A binder for this site on holo-[acyl-carrier-protein] synthase, from a gammaproteobacterium, has to cover greasy and charged groups at once. Aromatic and aliphatic side chains lie among lysines, arginines and acids, and burying a charge without a partner usually costs energy.

Target sequence: MIKGIGIDLIDNSRIQVLHEKYGQVFAQKILSEAEIIEFKKSRSPISYLAKHFASKEALSKALGTGLYRRGIFPANLTVDHDDAGKPFFIKNDSLLEVLKSISASNIFLSISDTNSHSTAMVLVE

Starting binder, a 94-residue minibinder: AFSLEELIRLAREALSRPVEENDSEAFRELSSLFREFRRLARRVEGGDSSSSLRRRLREARDRVRARAYQIDYDSSDYDEFRFLLNLLFERVVD

Predicted structure:
Amino acid sequence: MIKGIGIDLIDNSRIQVLHEKYGQVFAQKILSEAEIIEFKKSRSPISYLAKHFASKEALSKALGTGLYRRGIFPANLTVDHDDAGKPFFIKNDSLLEVLKSISASNIFLSISDTNSHSTAMVLVE
Amino acid sequence: AFSLEELIRLAREALSRPVEENDSEAFRELSSLFREFRRLARRVEGGDSSSSLRRRLREARDRVRARAYQIDYDSSDYDEFRFLLNLLFERVVD
């Protein structure tokens, strides 16, 4: 049974403005330590930030928590990819606790973008 | 690093930018809760470390966070405000 759904759409230019205004501090609040390592190697840093932030916003909506609540902080969440390149969230203790509280165990993530926008959709069941 | 007063100024500016919802009861309450949080945060920055002040500051943080979520659930217009709140909370609470 689907327990939640979340979608987020981000204008990449807004992420660019925030990145320019706040620099590395902004990236450090959006990305986990593992993601910061990838971000520093990325040839498309604004796209990287936007996709990861959209994913984490979508997750927070699917969980019903919103960001910055119940341990669901962007910097505490890591998006990784399997061998086929499919994105997924690494389940940390906070995420597992929230999933249990809504009687869910599975998270599905899909990401899409253009040069100007990034979107993500999350289902929890 | 940002000073406390610079973070407060930036957060107040970011809160006022999405003007369409400024007249809601929830937004008025958010503004009041954020003002109380700022007052307590300044006392902590000024060196007051009492356990009762820290408890009141945590309670104020929680109220601001909850009300901000209610206003911003379906909108990215408050992304900057939420980011700045998190910096403020880490500086003086966490």
């Amino acid at each position: 049974m689907i327990k939640g759904i979340g979608i987020d759409l981000i204008d990449n230019s807004r992420i660019q403005v925030l990145h320019e205004k706040y620099g590395q501090v902004f990236a450090q609040k959006i990305l986990s330590e593992a993601e910061i390592i990838e971000f520093k190697k990325s040839r498309s840093p604004i796209s990287y930030l936007a996709k990861h932030f959209a994913s984490k916003e979508a997750l927070s909506k699917a969980l019903g928590t919103g960001l910055y609540r119940r341990g669901i902080f962007p910097a505490n969440l890591t998006v990784d990819h399997d061998d086929a390149g499919k994105p997924f969230f690494i389940k940390n203790d906070s995420l597992l606790e929230v999933l249990k509280s809504i009687s869910a165990s599975n998270i599905f993530l899909s990401i899409s973008d253009t040069n100007s926008h990034s979107t993500a959709m999350v289902l929890v069941e | 690093a940002f000073s406390l007063e610079e973070l407060i100024r930036l957060a107040r500016e970011a809160l006022s930018r999405p003007v369409e919802e400024n007249d809601s009861e929830a937004f008025r309450e958010l503004s009041s809760l954020f003002r109380e949080f700022r007052r307590l945060a300044r006392r902590v920055e000024g060196g007051d470390s009492s356990s009762s002040l820290r408890r009141r500051l945590r309670e104020a943080r929680d109220r601001v966070r909850a009300r901000a979520y209610q206003i911003d659930y379906d909108s990215s217009d408050y992304d900057e405000f939420r980011f700045l709140l998190n910096l403020l909370f880490e500086r003086v609470v966490d």

All structures here are computed, and every effect on binding is a judgment from the modelled interface, not a measurement.

At the start, the binder's fourth helix lays Phe83, Leu84 and Leu87 on a patch formed by target Tyr22, Val25, Phe26 and Lys29. Its third helix meets the target loop around Tyr68. Each design mutates the incumbent, the best binder so far, and is compared with it.

## Design 1: binder positions 65 and 69

Basically, Arg65 to Val with Tyr69 to Met leaves predicted binding where it was. Both sit in the third helix. Val65 rests on target Arg69, whereas the arginine it replaces lay on target Tyr68. Met69 still touches target Thr65 and Gly66, but gives up the tyrosine's contact with target Arg69 and its hydrogen bond to the Gly66 backbone. The starting binder stays.

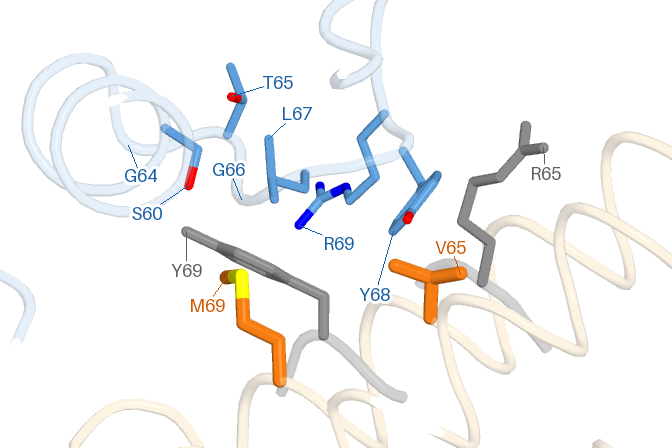
Arg65 to Val and Tyr69 to Met near target Thr65, Gly66, Tyr68 and Arg69, with old side chains gray, new ones orange and target residues blue. In every panel, a dashed line is a polar contact in that particular model; some don't hold up in repeat predictions, and the text doesn't count them.

## Design 2: binder position 86

With Asn86 to Gln, binding is expected to increase. This fourth-helix asparagine touches only target Tyr68. Glutamine keeps that contact and also reaches target Lys29, probably because its extra methylene spans the gap without adding charge. Gln86 is carried forward.

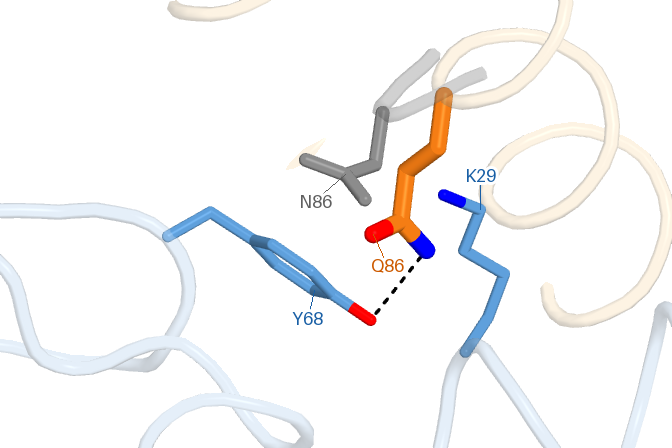
Asn86 to Gln, with target Lys29 and Tyr68.

## Design 3: binder positions 2 and 87

In terms of predicted binding, Phe2 to Leu with Leu87 to Tyr is a step backward. Leu2, in the N-terminal loop, loses the phenylalanine's contact with target Tyr22. Tyr87 covers target Val25 and Lys29 as leucine did, but binder Phe83 slips off Val25. Binder Asp74 gains a salt bridge and backbone hydrogen bond with target Arg14, and binder Glu80 settles against target Lys21, apparently without compensating. Either mutation could be responsible, and neither is kept.

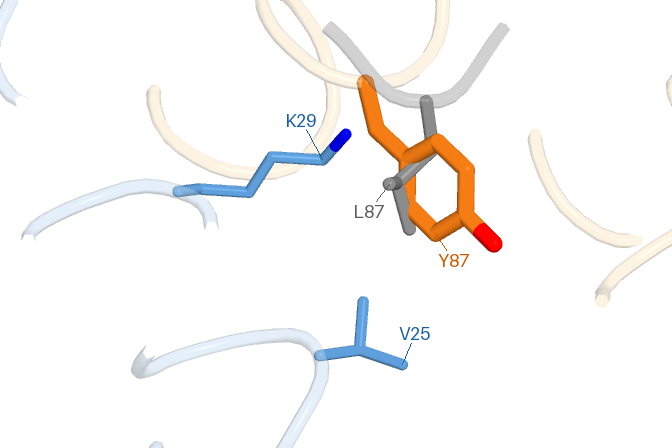
Leu87 to Tyr, with target Val25 and Lys29.

## Design 4: binder positions 10 and 74

For Leu10 to Arg with Asp74 to Gln, the computed verdict is an improved binder. In a binder loop, Asp74 has no lasting contact, whereas Gln74 hydrogen-bonds to target Asp8 and Arg14 and lies against the latter. An amide can both donate and accept, which suits these oppositely charged partners.

In the first helix, Leu10 only grazes target Lys21 and Tyr22, and Arg10 puts a like charge near that lysine. Binder Tyr69 also picks up target Leu67. Glutamine looks the likelier contributor, but the mutations are not separated, and both join the incumbent.

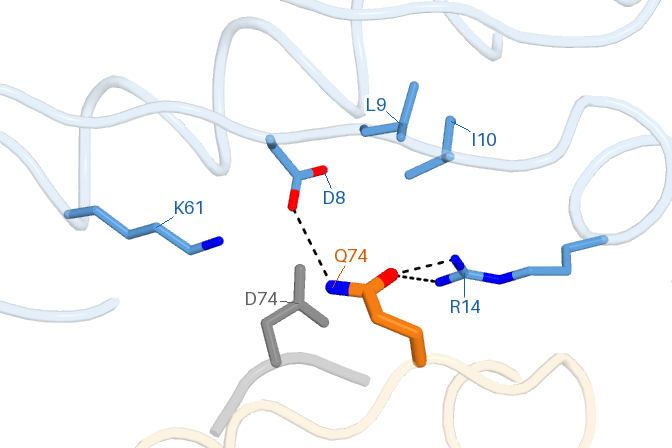
Asp74 to Gln near target Asp8, Leu9 and Arg14, with the old binder laid onto the new pose.

## Design 5: binder position 83

Next comes Phe83 to Tyr, whose modelled binding is weaker than the incumbent's. Either ring sits against target Tyr22, Val25, Phe26 and Lys29, so the contacts do not explain the loss. Possibly the added hydroxyl is crowded or poorly solvated in this largely nonpolar setting. Phe83 stays.

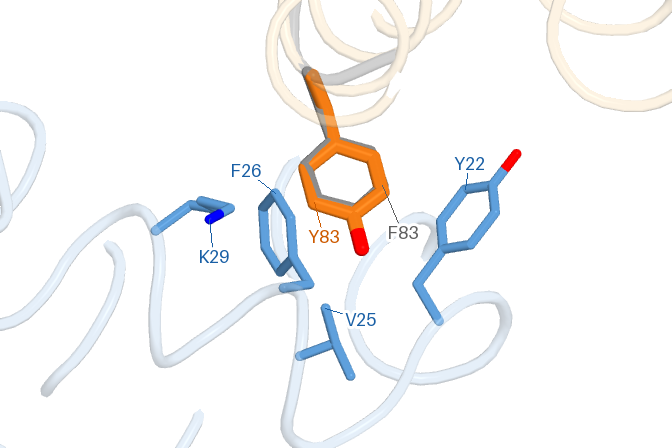
Phe83 to Tyr, with target Tyr22, Val25, Phe26 and Lys29.

## Design 6: binder positions 50 and 84

Ser50 to Thr with Leu84 to Phe pushes predicted binding downward. Loop position 50 makes no sustained contact with either side chain. Phe84 meets target Tyr22 as leucine did, but binder Phe2 loses that tyrosine. Binder Arg65 gains a hydrogen bond to the backbone of target Tyr68, while binder Arg82 approaches the like charge of target Arg14. The pair is dropped.

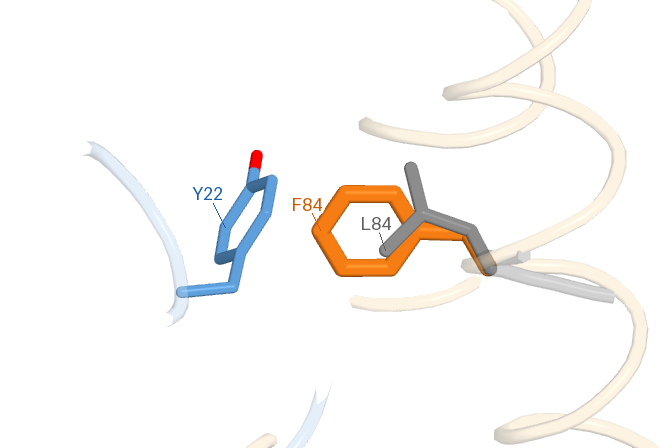
Leu84 to Phe, with target Tyr22.

## Design 7: binder position 69

With Tyr69 to Met alone, binding is expected to stay level. The incumbent's tyrosine now lies on target Leu67 and Tyr68. Flexible methionine covers both and adds target Gly66, suggesting that an aromatic ring is optional here. The incumbent stands.

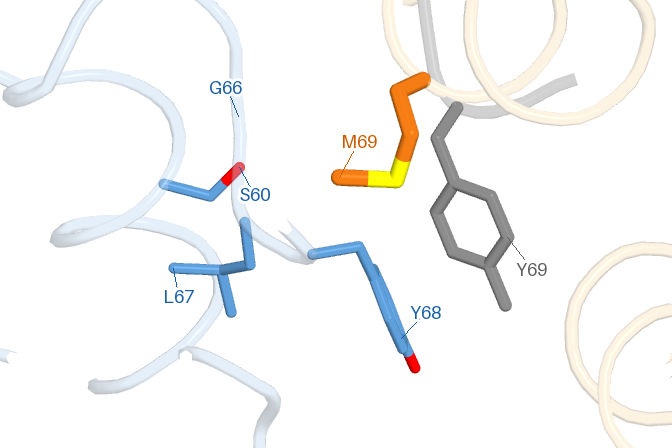
Tyr69 to Met, with target Gly66, Leu67 and Tyr68.

## Design 8: binder position 69

For predicted binding, Tyr69 to Phe is neither a gain nor a loss. The ring still rests on target Leu67 and Tyr68, so the hydroxyl seems to contribute little. Tyr69 is retained.

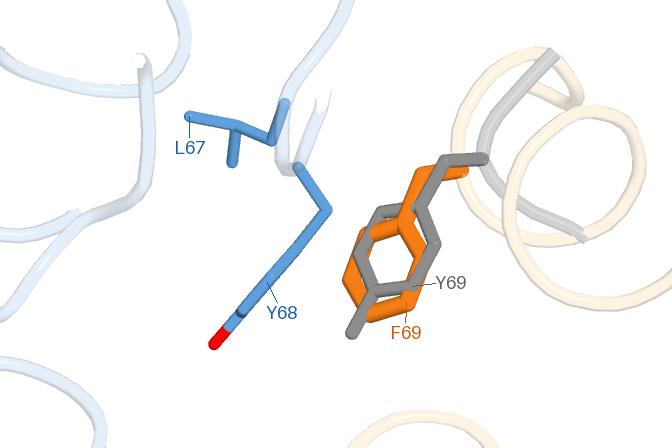
Tyr69 to Phe, with target Leu67 and Tyr68.

## Design 9: binder positions 80 and 90

For Glu80 to Phe with Glu90 to Phe, the computed verdict is a severely impaired binder. In the incumbent's fourth helix, Glu80 lies against target Leu18, Lys21 and Tyr22, forming a salt bridge with the lysine and a hydrogen bond with the tyrosine. Glu90 pairs with target Lys29.

The mutant cannot be placed reliably on the target, so its contacts are unknown. Phenylalanine can make none of those polar bonds, a plausible cause, though the blame cannot be divided. Both glutamates stay.

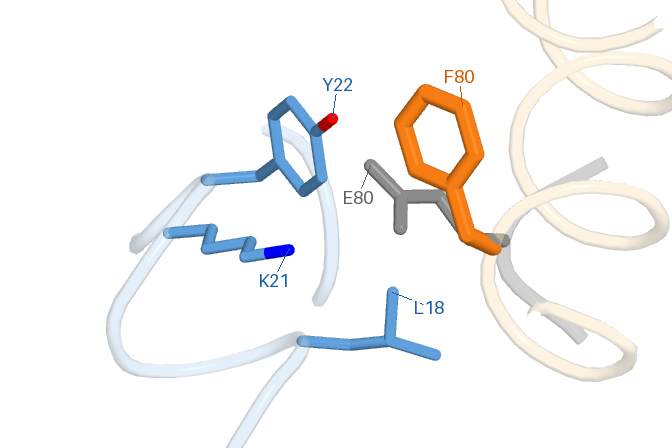
Glu80 to Phe, with target Leu18, Lys21 and Tyr22.

## Design 10: binder position 90

Here the mutation is Glu90 to Gln, and modelled binding is on par with the incumbent's. The salt bridge to target Lys29 becomes a hydrogen bond, so a neutral polar partner seems sufficient. This points toward Glu80 as the more sensitive glutamate, although phenylalanine at 90 could be harmful in itself. Glu90 remains.

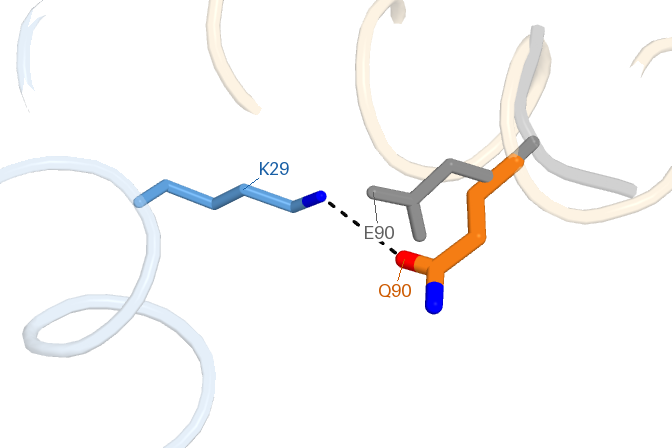
Glu90 to Gln, with target Lys29.

## Design 11: binder position 76

Ser76 to Val moves predicted binding upward. Serine, early in the fourth helix, touches only target Arg14. Valine keeps that contact and adds target Val17 and Leu18. Its branched hydrocarbon probably covers a nonpolar surface that small, polar serine leaves open. Val76 enters the incumbent.

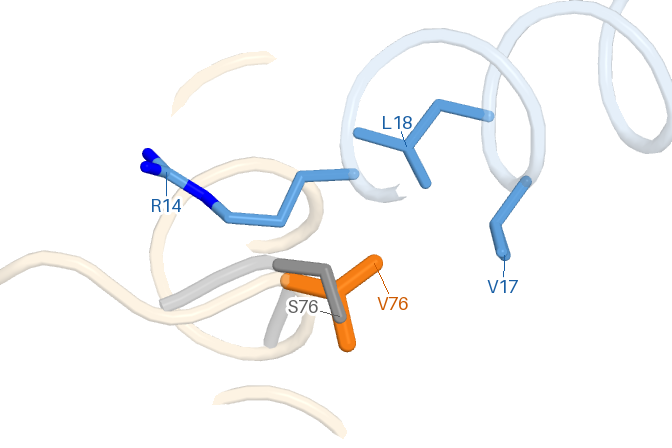
Ser76 to Val, with target Arg14, Val17 and Leu18.

## Design 12: binder positions 42 and 94

With Arg42 to Gln and Asp94 to Gln, binding is expected to hold level. Neither position, in the second helix and at the C-terminus respectively, engages the target before or after, which probably explains the indifference. Neither mutation is kept.

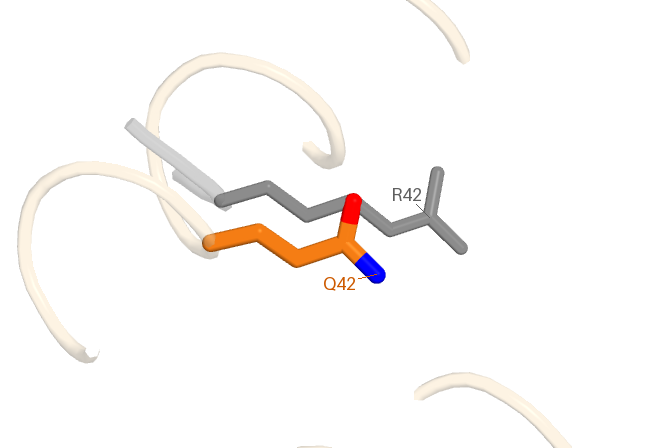
Arg42 to Gln, with no target residue close enough to draw.

## Design 13: binder positions 65 and 69

In terms of predicted binding, Arg65 to Val with Tyr69 to Met is no gain or loss on this incumbent. Val65 takes over the arginine's contact with target Tyr68. Met69 keeps target Leu67 but trades Tyr68 for Gly66, and binder Gln86 gains a hydrogen bond to Tyr68. The target loop seems to accept several arrangements, and the incumbent is unchanged.

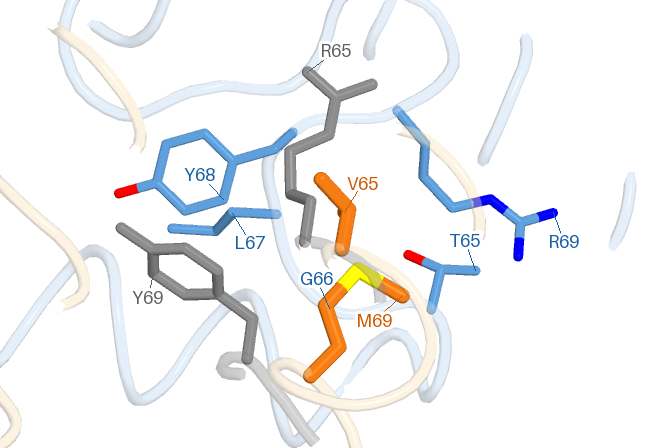
Arg65 to Val and Tyr69 to Met, with target Gly66, Leu67 and Tyr68.

## Design 14: binder position 66

For Ala66 to Asp, the computed verdict is an equivalent binder. This third-helix alanine only brushes target Arg69, while aspartate forms a salt bridge with it. Such a pair may earn little more than it costs to strip water from both charges. Ala66 stays.

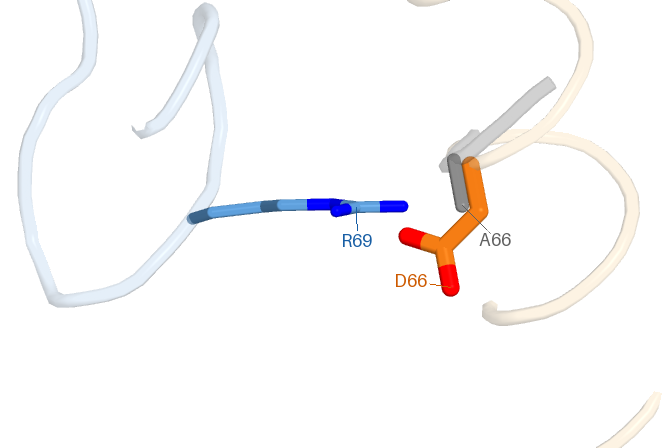
Ala66 to Asp, with target Arg69.

## Design 15: binder positions 69 and 82

This design combines Tyr69 to Met with Arg82 to Lys, and its modelled binding is weaker. Met69 keeps target Tyr68 but exchanges Leu67 for Gly66. Lys82, in the fourth helix, preserves the salt bridge to target Glu57, yet binder Gln86 loses target Lys29. Since Met69 alone is neutral on an earlier incumbent, suspicion falls on lysine, which is shorter than arginine and offers fewer hydrogen-bonding geometries. Neither mutation is adopted.

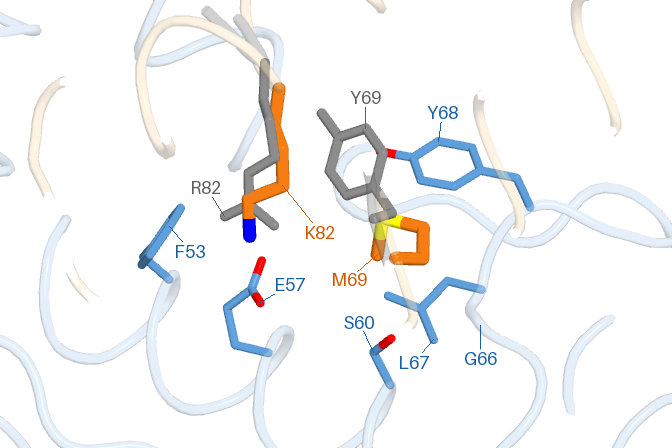
Tyr69 to Met and Arg82 to Lys, with target Glu57, Gly66, Leu67 and Tyr68.

## Design 16: binder position 84

Leu84 to Phe by itself lowers predicted binding. The ring keeps leucine's contact with target Tyr22, but as in design 6, binder Phe2 loses that tyrosine and binder Arg82 nears target Arg14. Binder Glu80 no longer lies against target Lys21, and binder Arg10 moves away from that like charge. The bulkier side chain probably displaces its neighbours, which could also account for design 6. Leu84 stays.

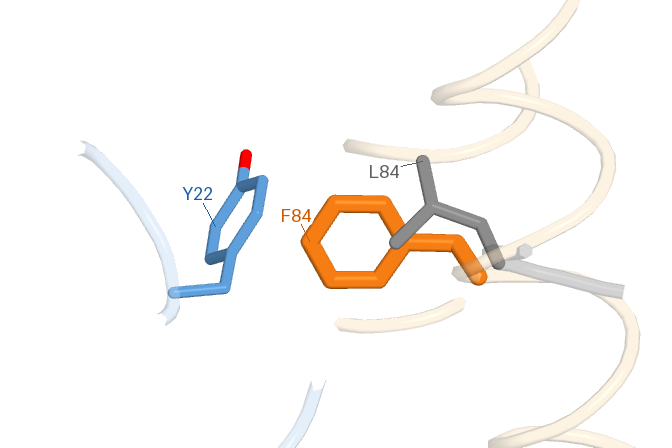
Leu84 to Phe, with target Tyr22.

## The resulting binder

The best binder is design 11, carrying Leu10 to Arg, Asp74 to Gln, Ser76 to Val and Asn86 to Gln. Its predicted binding is far better than the start's, and its interface is modelled with confidence. Here binder Gln74 hydrogen-bonds to target Arg14 and the Leu9 backbone, while binder Asp72 and Asp79 pair with target Lys61 and Arg14, respectively.

Final sequence: AFSLEELIRRAREALSRPVEENDSEAFRELSSLFREFRRLARRVEGGDSSSSLRRRLREARDRVRARAYQIDYQSVDYDEFRFLLQLLFERVVD

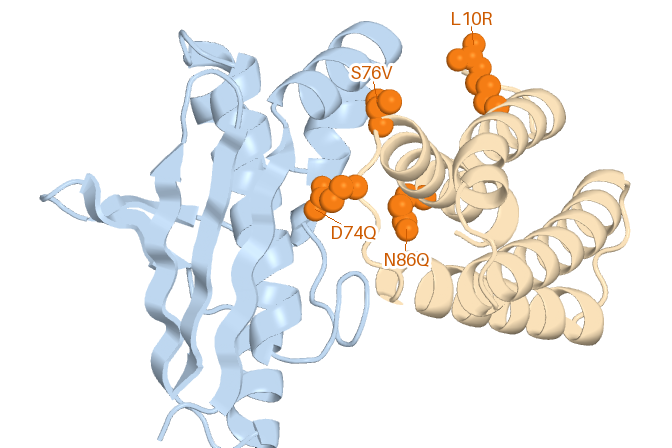
The whole final complex, target pale blue and binder pale orange, with side chains that differ from the start as orange spheres.

## What this target wants

The predictions favor a closely fitted fourth helix. On the patch around target Tyr22 and Val25, they prefer binder Phe83 to tyrosine and Leu84 to phenylalanine, with Phe2 and Leu87 best left in place. They reward nonpolar valine at binder position 76, against target Val17 and Leu18, and glutamine at 86, long enough to reach both target Lys29 and Tyr68.

Around that core, they favor polar partners: Glu80 for target Lys21 and Tyr22, probably Arg82 for target Glu57, and glutamate or glutamine at 90 for target Lys29. Gln74 beside target Arg14 is favored too, though tested only together with Arg10.

Binder positions 65, 66 and 69 tolerate the substitutions tried without predicted gain. The models discourage extra bulk on the Tyr22 patch and, above all, replacing both lysine-facing glutamates with aromatic rings.